# A minibinder at the β-strand edge of a cofactor biosynthesis domain

The target is a dinitrogenase iron-molybdenum cofactor biosynthesis domain-containing protein from unclassified Deltaproteobacteria. All structures shown here, and all effects on binding, come from computer prediction and not from experiment.

Target sequence: MNSNQGLHSNKDSLRRLKIAVPLFNERIAPHFGASSKVMLVEIKGGSVFQRTVRELGPGGAMDIARQLLNLKVGRLICGGIQRGCKEWLIHKGVSVLDNQKGSVKDLIENLIL

The starting design is a 69-residue minibinder: SEENELLFALEDQDIQDILKSPNVRKLKEKGDEIEYIFEGTAKGGRYEVRLTYDKKIKIPTIESIRRLN

The binder lays its fourth strand alongside a target strand. Its Pro60 and Ile62 form backbone hydrogen bonds with the target's Arg51 and Val53, and its Thr61 also hydrogen-bonds to Arg51. Binder Ile59 rests against target Val48 and Gln50, and Ile62 against Gln50 and Thr52.

Beside this pairing, the backbone of binder Leu10 hydrogen-bonds to target Arg54. On the binder's second helix, Gln16 hydrogen-bonds to target Gln50, and Asp12 lies near the like charge of target Glu42. Each mutant is made from the incumbent, the best design so far, and compared with it.

## The second helix and the paired strand

The first mutant combines D12L and F38Y, and predicted binding is greatly reduced. The model finds no reliable placement for it. Leucine removes the negative charge near target Glu42, but leaves a hydrophobic group facing a charged surface. Binder Phe38 had no consistent contact with the target, so tyrosine there might act through the fold. The two effects cannot be separated.

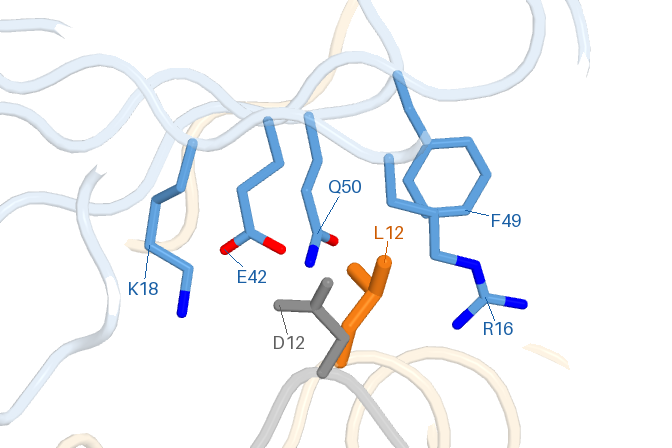
D12L near target Lys18 and Glu42, with the old side chain in gray, the new one in orange and target residues in blue. Each close-up shows one of several predicted models, with close polar atoms joined by dashes; the discussion ignores those that don't recur across predictions.

With I62V, predicted affinity rises. Valine keeps the backbone hydrogen bonds to target Arg51 and Val53 and still meets Thr52, but no longer reaches Gln50. Both side chains branch at the β-carbon, which suits a strand, and the shorter one may simply fit more easily between the chains. This mutant becomes the incumbent.

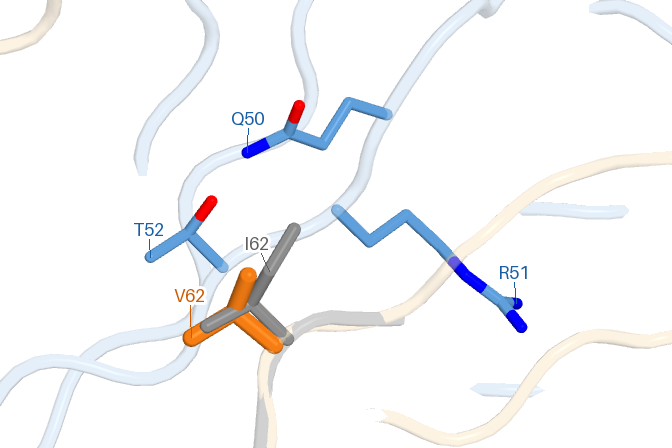
I62V beside target Gln50, Arg51 and Thr52.

Pairing I59K with I65M brings a large predicted loss, and the complex has no dependable arrangement. Binder Ile59 had lain against target Val48 and Gln50, and Ile65 against Arg54. Lysine puts a charge on a partly hydrophobic patch, and both mutations give up β-branching in the paired strand. Either could be responsible.

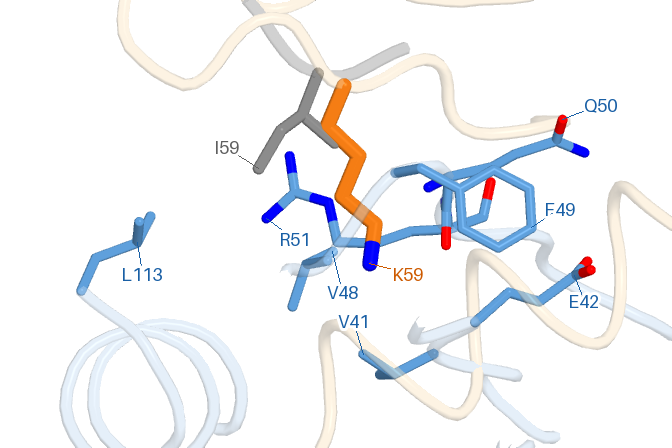
I59K superposed on the earlier complex, near target Val48, Gln50 and Arg51.

D12S alone makes the design far less likely to bind, by the model. In the incumbent, binder Asp12 forms a salt bridge with target Lys18 while still lying close to Glu42. Serine cannot supply that charge, and the mutant is not placed with any certainty. The attraction to Lys18 appears to outweigh the repulsion from Glu42, which may also help explain the mutant carrying D12L.

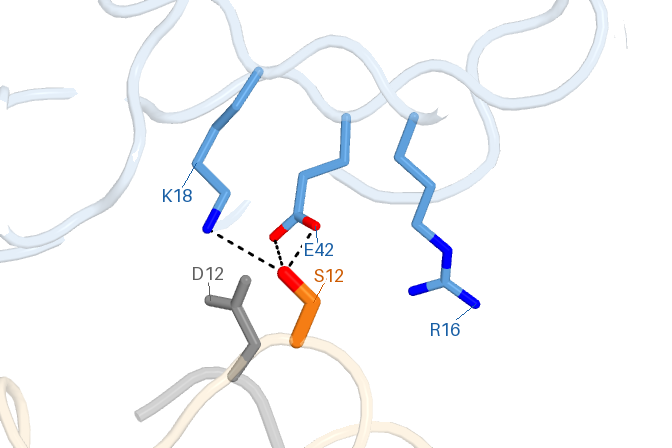
D12S with target Arg16, Lys18 and Glu42.

## The helices and the flanks of the strand

When F8M is joined by T61Q, predicted affinity falls steeply and no clear binding mode remains. Binder Phe8 had covered target Glu55, Leu56 and Gly57, while Thr61 lay against Arg51 and hydrogen-bonded to it. Methionine is still hydrophobic and glutamine still polar, but both are more flexible than the residues they replace. Glutamine may also hold its polar group too far out to reproduce the bond. This mutant alone cannot apportion the loss.

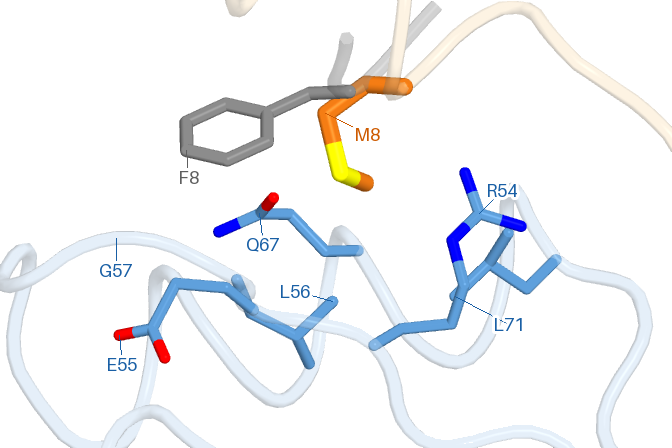
F8M near target Glu55, Leu56, Gly57 and Gln67.

For Q16W with P60T, the result is a large predicted loss. The model cannot settle on a complex. Tryptophan replaces the binder amide that hydrogen-bonded to target Gln50 with a bulky ring. Binder Pro60 had touched that same glutamine and paired with the backbone of Arg51. Threonine could make such a backbone bond too, but lacks the ring that may hold the strand in shape.

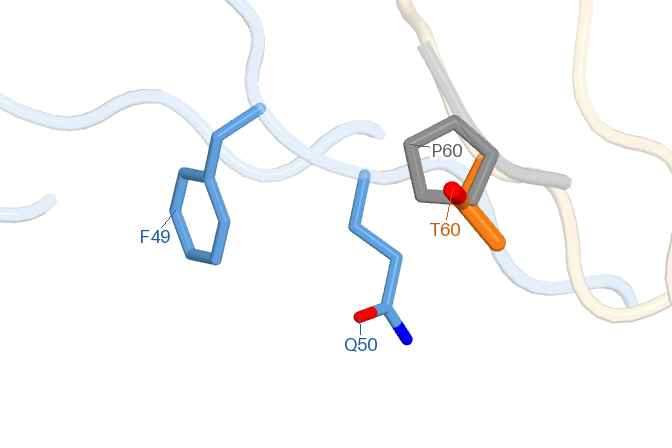
P60T superposed on the earlier complex, beside target Phe49 and Gln50.

I15L and Q16I together sharply reduce predicted binding, again leaving the placement uncertain. Binder Ile15 had only grazed target Gln50, Thr52 and Arg54, and leucine is a modest change of shape. Isoleucine at position 16 has no side-chain group that can hydrogen-bond to Gln50. That missing bond is a plausible cause, though the mutation is not tested alone.

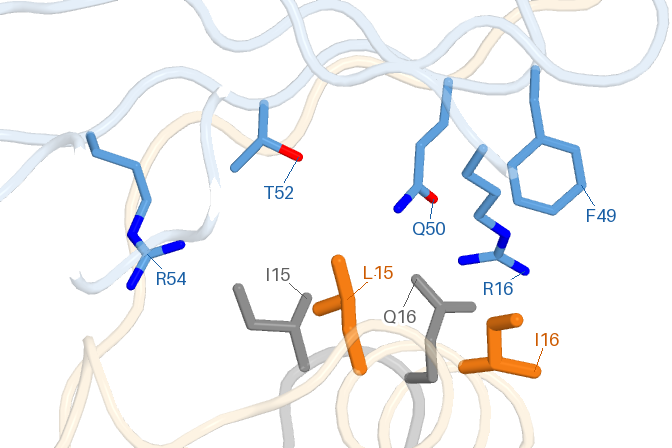
I15L and Q16I near target Gln50, Thr52 and Arg54.

F8M returns, now with V24P, and the design is far more likely to bind, by the model. Binder Met8 keeps the contact with target Leu56 and reaches Gln67, giving up Glu55 and Gly57. A flexible hydrophobic chain may adapt to this surface better than a flat ring does. Binder position 24, in a loop, has no consistent target contact before or after, so any benefit of proline is presumably indirect, perhaps a stiffer loop.

Neither mutation can take sole credit. Since methionine is accommodated here, suspicion for the earlier loss shifts toward T61Q, unless Pro24 is what makes methionine acceptable. F8M and V24P both pass into the incumbent.

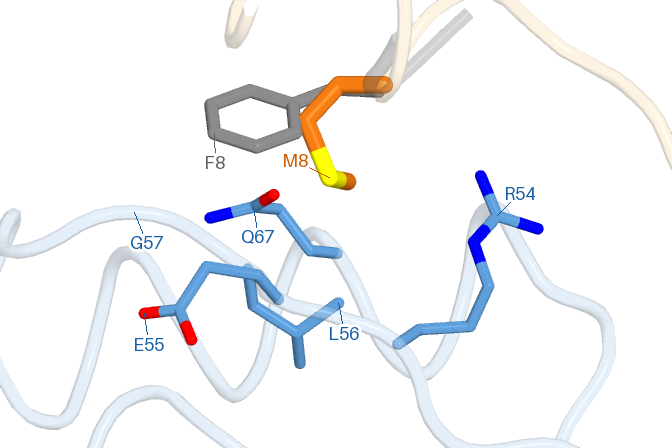
F8M among target Arg54, Glu55, Leu56, Gly57 and Gln67.

## Side chains along the paired strand

Predicted affinity falls a long way with I59T and I65E, and no trustworthy complex emerges. In the present incumbent, binder Ile59 contacts target Val48, Gln50 and Ile112. Threonine keeps the β-branch but is smaller and more polar, so it probably covers this patch less well. Glutamate at binder position 65, which had only brushed target Arg54, might seem a good partner for that arginine, but no benefit is evident in this combination.

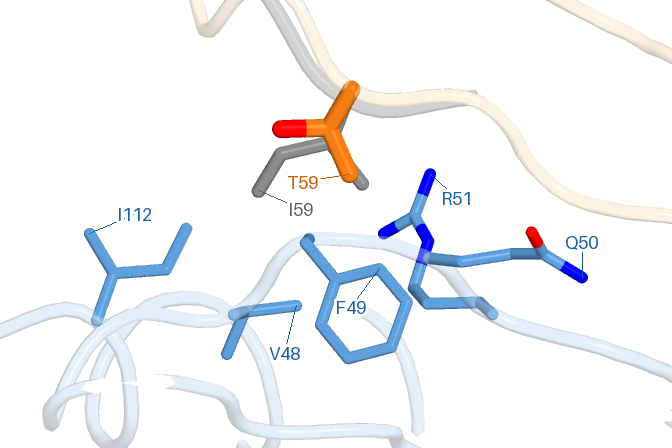
I59T superposed on the earlier complex, near target Val48, Gln50 and Ile112.

The mutant carrying L7V and V62E shows a large predicted loss. Here the binder sits differently on the target. Its Glu62 still touches target Thr52 and forms a salt bridge with Arg54, but the backbone bonds from this position to Arg51 and Val53 are gone. Binder residue 7, whose backbone had bonded to Arg54, now bonds to Arg51 and lies against it and Val48. The new salt bridge seems a poor exchange for the original strand pairing, although either mutation may drive the shift.

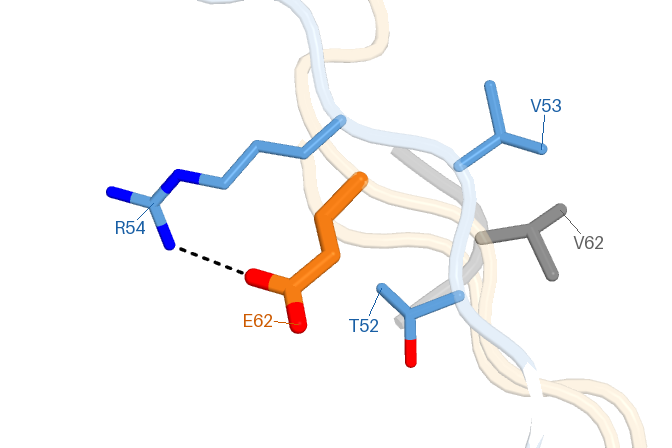
V62E with the two binders superposed, beside target Thr52, Val53 and Arg54.

With I59F on its own, predicted binding is strongly reduced. The ring still meets target Val48, but exchanges Gln50 and Ile112 for Arg51. The changes spread across the interface. Binder Met8, Asp12 and Gln16 gain contacts with target Leu71, Glu42 and Phe49, respectively. Meanwhile the Leu10 backbone loses its bond to target Arg54, Ile15 leaves that arginine, and Pro60 leaves Gln50. Hydrophobicity alone appears insufficient at position 59, where the larger ring probably pushes the binder out of its seat.

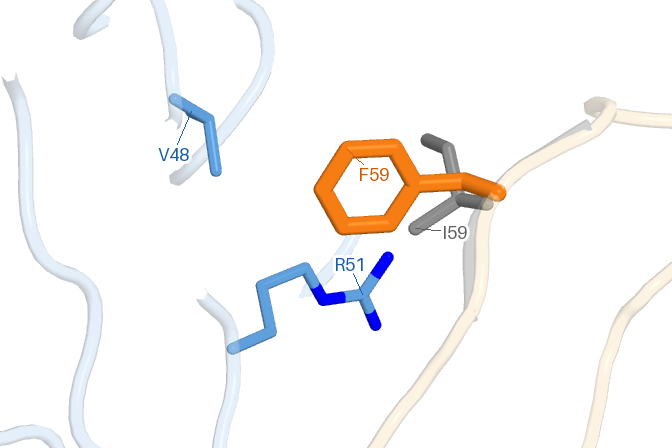
I59F with the two binders superposed, beside target Val48 and Arg51.

## Where the helices and strand converge

M8D with D12K is much less likely to bind, by the model, and has no well-defined position on the target. Aspartate brings a charge to the spot where binder Met8 lay against target Leu56 and Gln67. Lysine reverses the charge that paired with target Lys18, presumably turning attraction into repulsion. The latter agrees with the result for D12S, but both mutations may contribute.

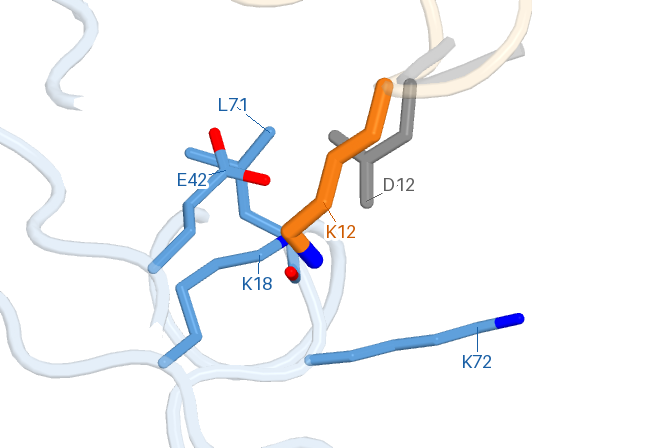
D12K superposed on the earlier complex, near target Lys18 and Glu42.

A large predicted loss follows L7F with V62L. The model no longer docks the binder convincingly. Binder Leu7 had bonded to target Arg54 through its backbone, which phenylalanine could also do unless its bulk shifts the helix. Leucine at position 62 branches farther from the backbone than valine or isoleucine, and may sit less well against target Thr52 in the paired strand.

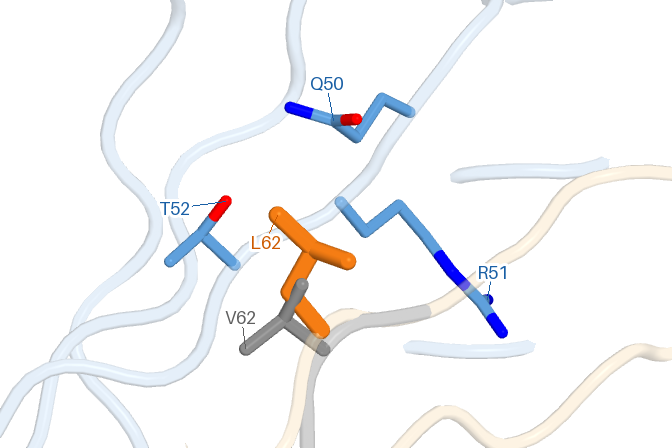
V62L beside target Gln50, Arg51 and Thr52.

Combining L10S and V62D lowers predicted affinity sharply, with no stable arrangement found. Binder Leu10 also used its backbone to reach target Arg54, so serine may act by loosening the loop that presents it. Aspartate is a poor strand former and puts a charge where valine lay against target Thr52. As with glutamate, an acid at position 62 accompanies a loss without being isolated as its cause.

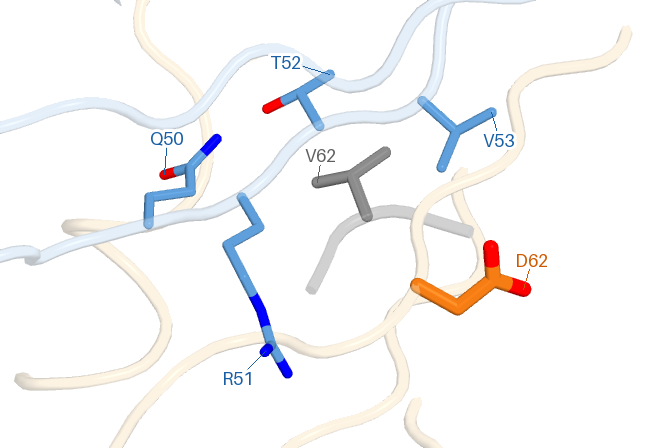
V62D superposed on the earlier complex, near target Arg51, Thr52 and Val53.

Q16K together with V62L greatly reduces predicted binding, and the placement is again unresolved. Lysine can donate hydrogen bonds, but differs in reach and charge from the binder glutamine that met target Gln50. Leucine at position 62 has now fared badly with different partners. This strengthens the case against it, though each partner could be harmful in its own right.

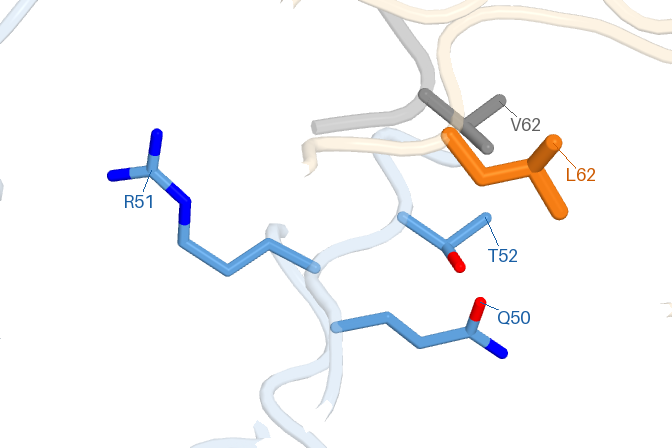
V62L, here in the mutant carrying Q16K, with target Gln50, Arg51 and Thr52.

## The first helix

N4L with L7V yields a predicted gain. Binder Asn4 had no consistent target contact, whereas leucine lies against target Glu55, plausibly along the nonpolar part of its side chain. Binder Val7 retains the backbone hydrogen bond to target Arg54, and the Met8 backbone now bonds to that arginine too. The gain may come from the added contact, a slight resettling of the helix, or both.

Since L7V is compatible with the original placement here, V62E becomes the likelier cause of the earlier shift. N4L and L7V are both kept.

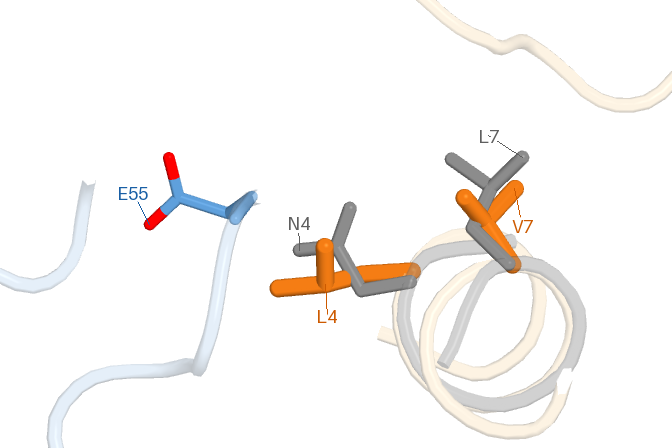
N4L and L7V, with target Glu55.

## The assembled interface

This last incumbent is the best design overall, carrying N4L, L7V, F8M, V24P and I62V. Its predicted binding is greatly improved over the start, and the model is confident of its interface.

Final sequence: SEELELVMALEDQDIQDILKSPNPRKLKEKGDEIEYIFEGTAKGGRYEVRLTYDKKIKIPTVESIRRLN

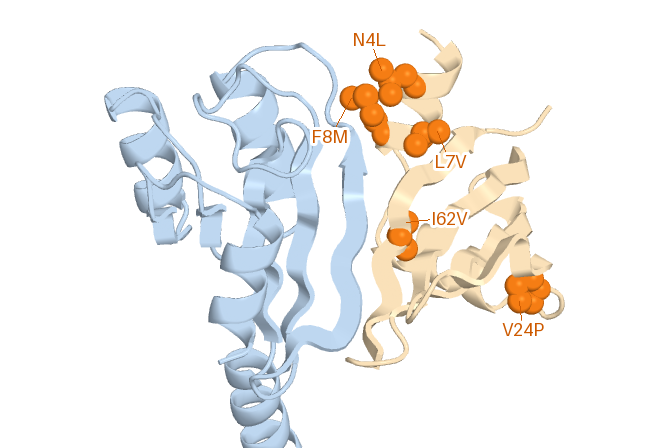
The final complex, with the target in pale blue, the binder in pale orange and side chains that differ from the start as orange spheres.

## What the target asks of a binder

The predictions favor a binder strand that pairs through positions 60 and 62 with the backbone of target Arg51 and Val53. Position 62 does best with a small, β-branched hydrophobic residue, valine being preferred to isoleucine. Position 59 suits isoleucine against target Val48 and Gln50, and position 12 suits aspartate opposite target Lys18, despite nearby Glu42. These preferences have the firmest support, because each is tested by a single mutation.

On evidence from paired mutations, the predictions also favor keeping binder Pro60, Thr61 for its bond to target Arg51, and Gln16 for its bond to target Gln50. Around target Arg54, the binder offers backbone hydrogen bonds from Val7, Met8 and Leu10. Nonpolar side chains complete that end, with binder Leu4 against target Glu55 and Met8 against Leu56 and Gly57. Binder Pro24 belongs to the favored design, but its own contribution is unknown.

The clearest things to avoid, by the model, are removing the charge at binder position 12 and putting phenylalanine at 59. Polar residues at 59, leucine or acids at 62, aspartate at 8 and replacements for Gln16 are also suspect, though each is seen only alongside another mutation. Above all, the predictions favor preserving the strand pairing over adding a contact that disturbs it.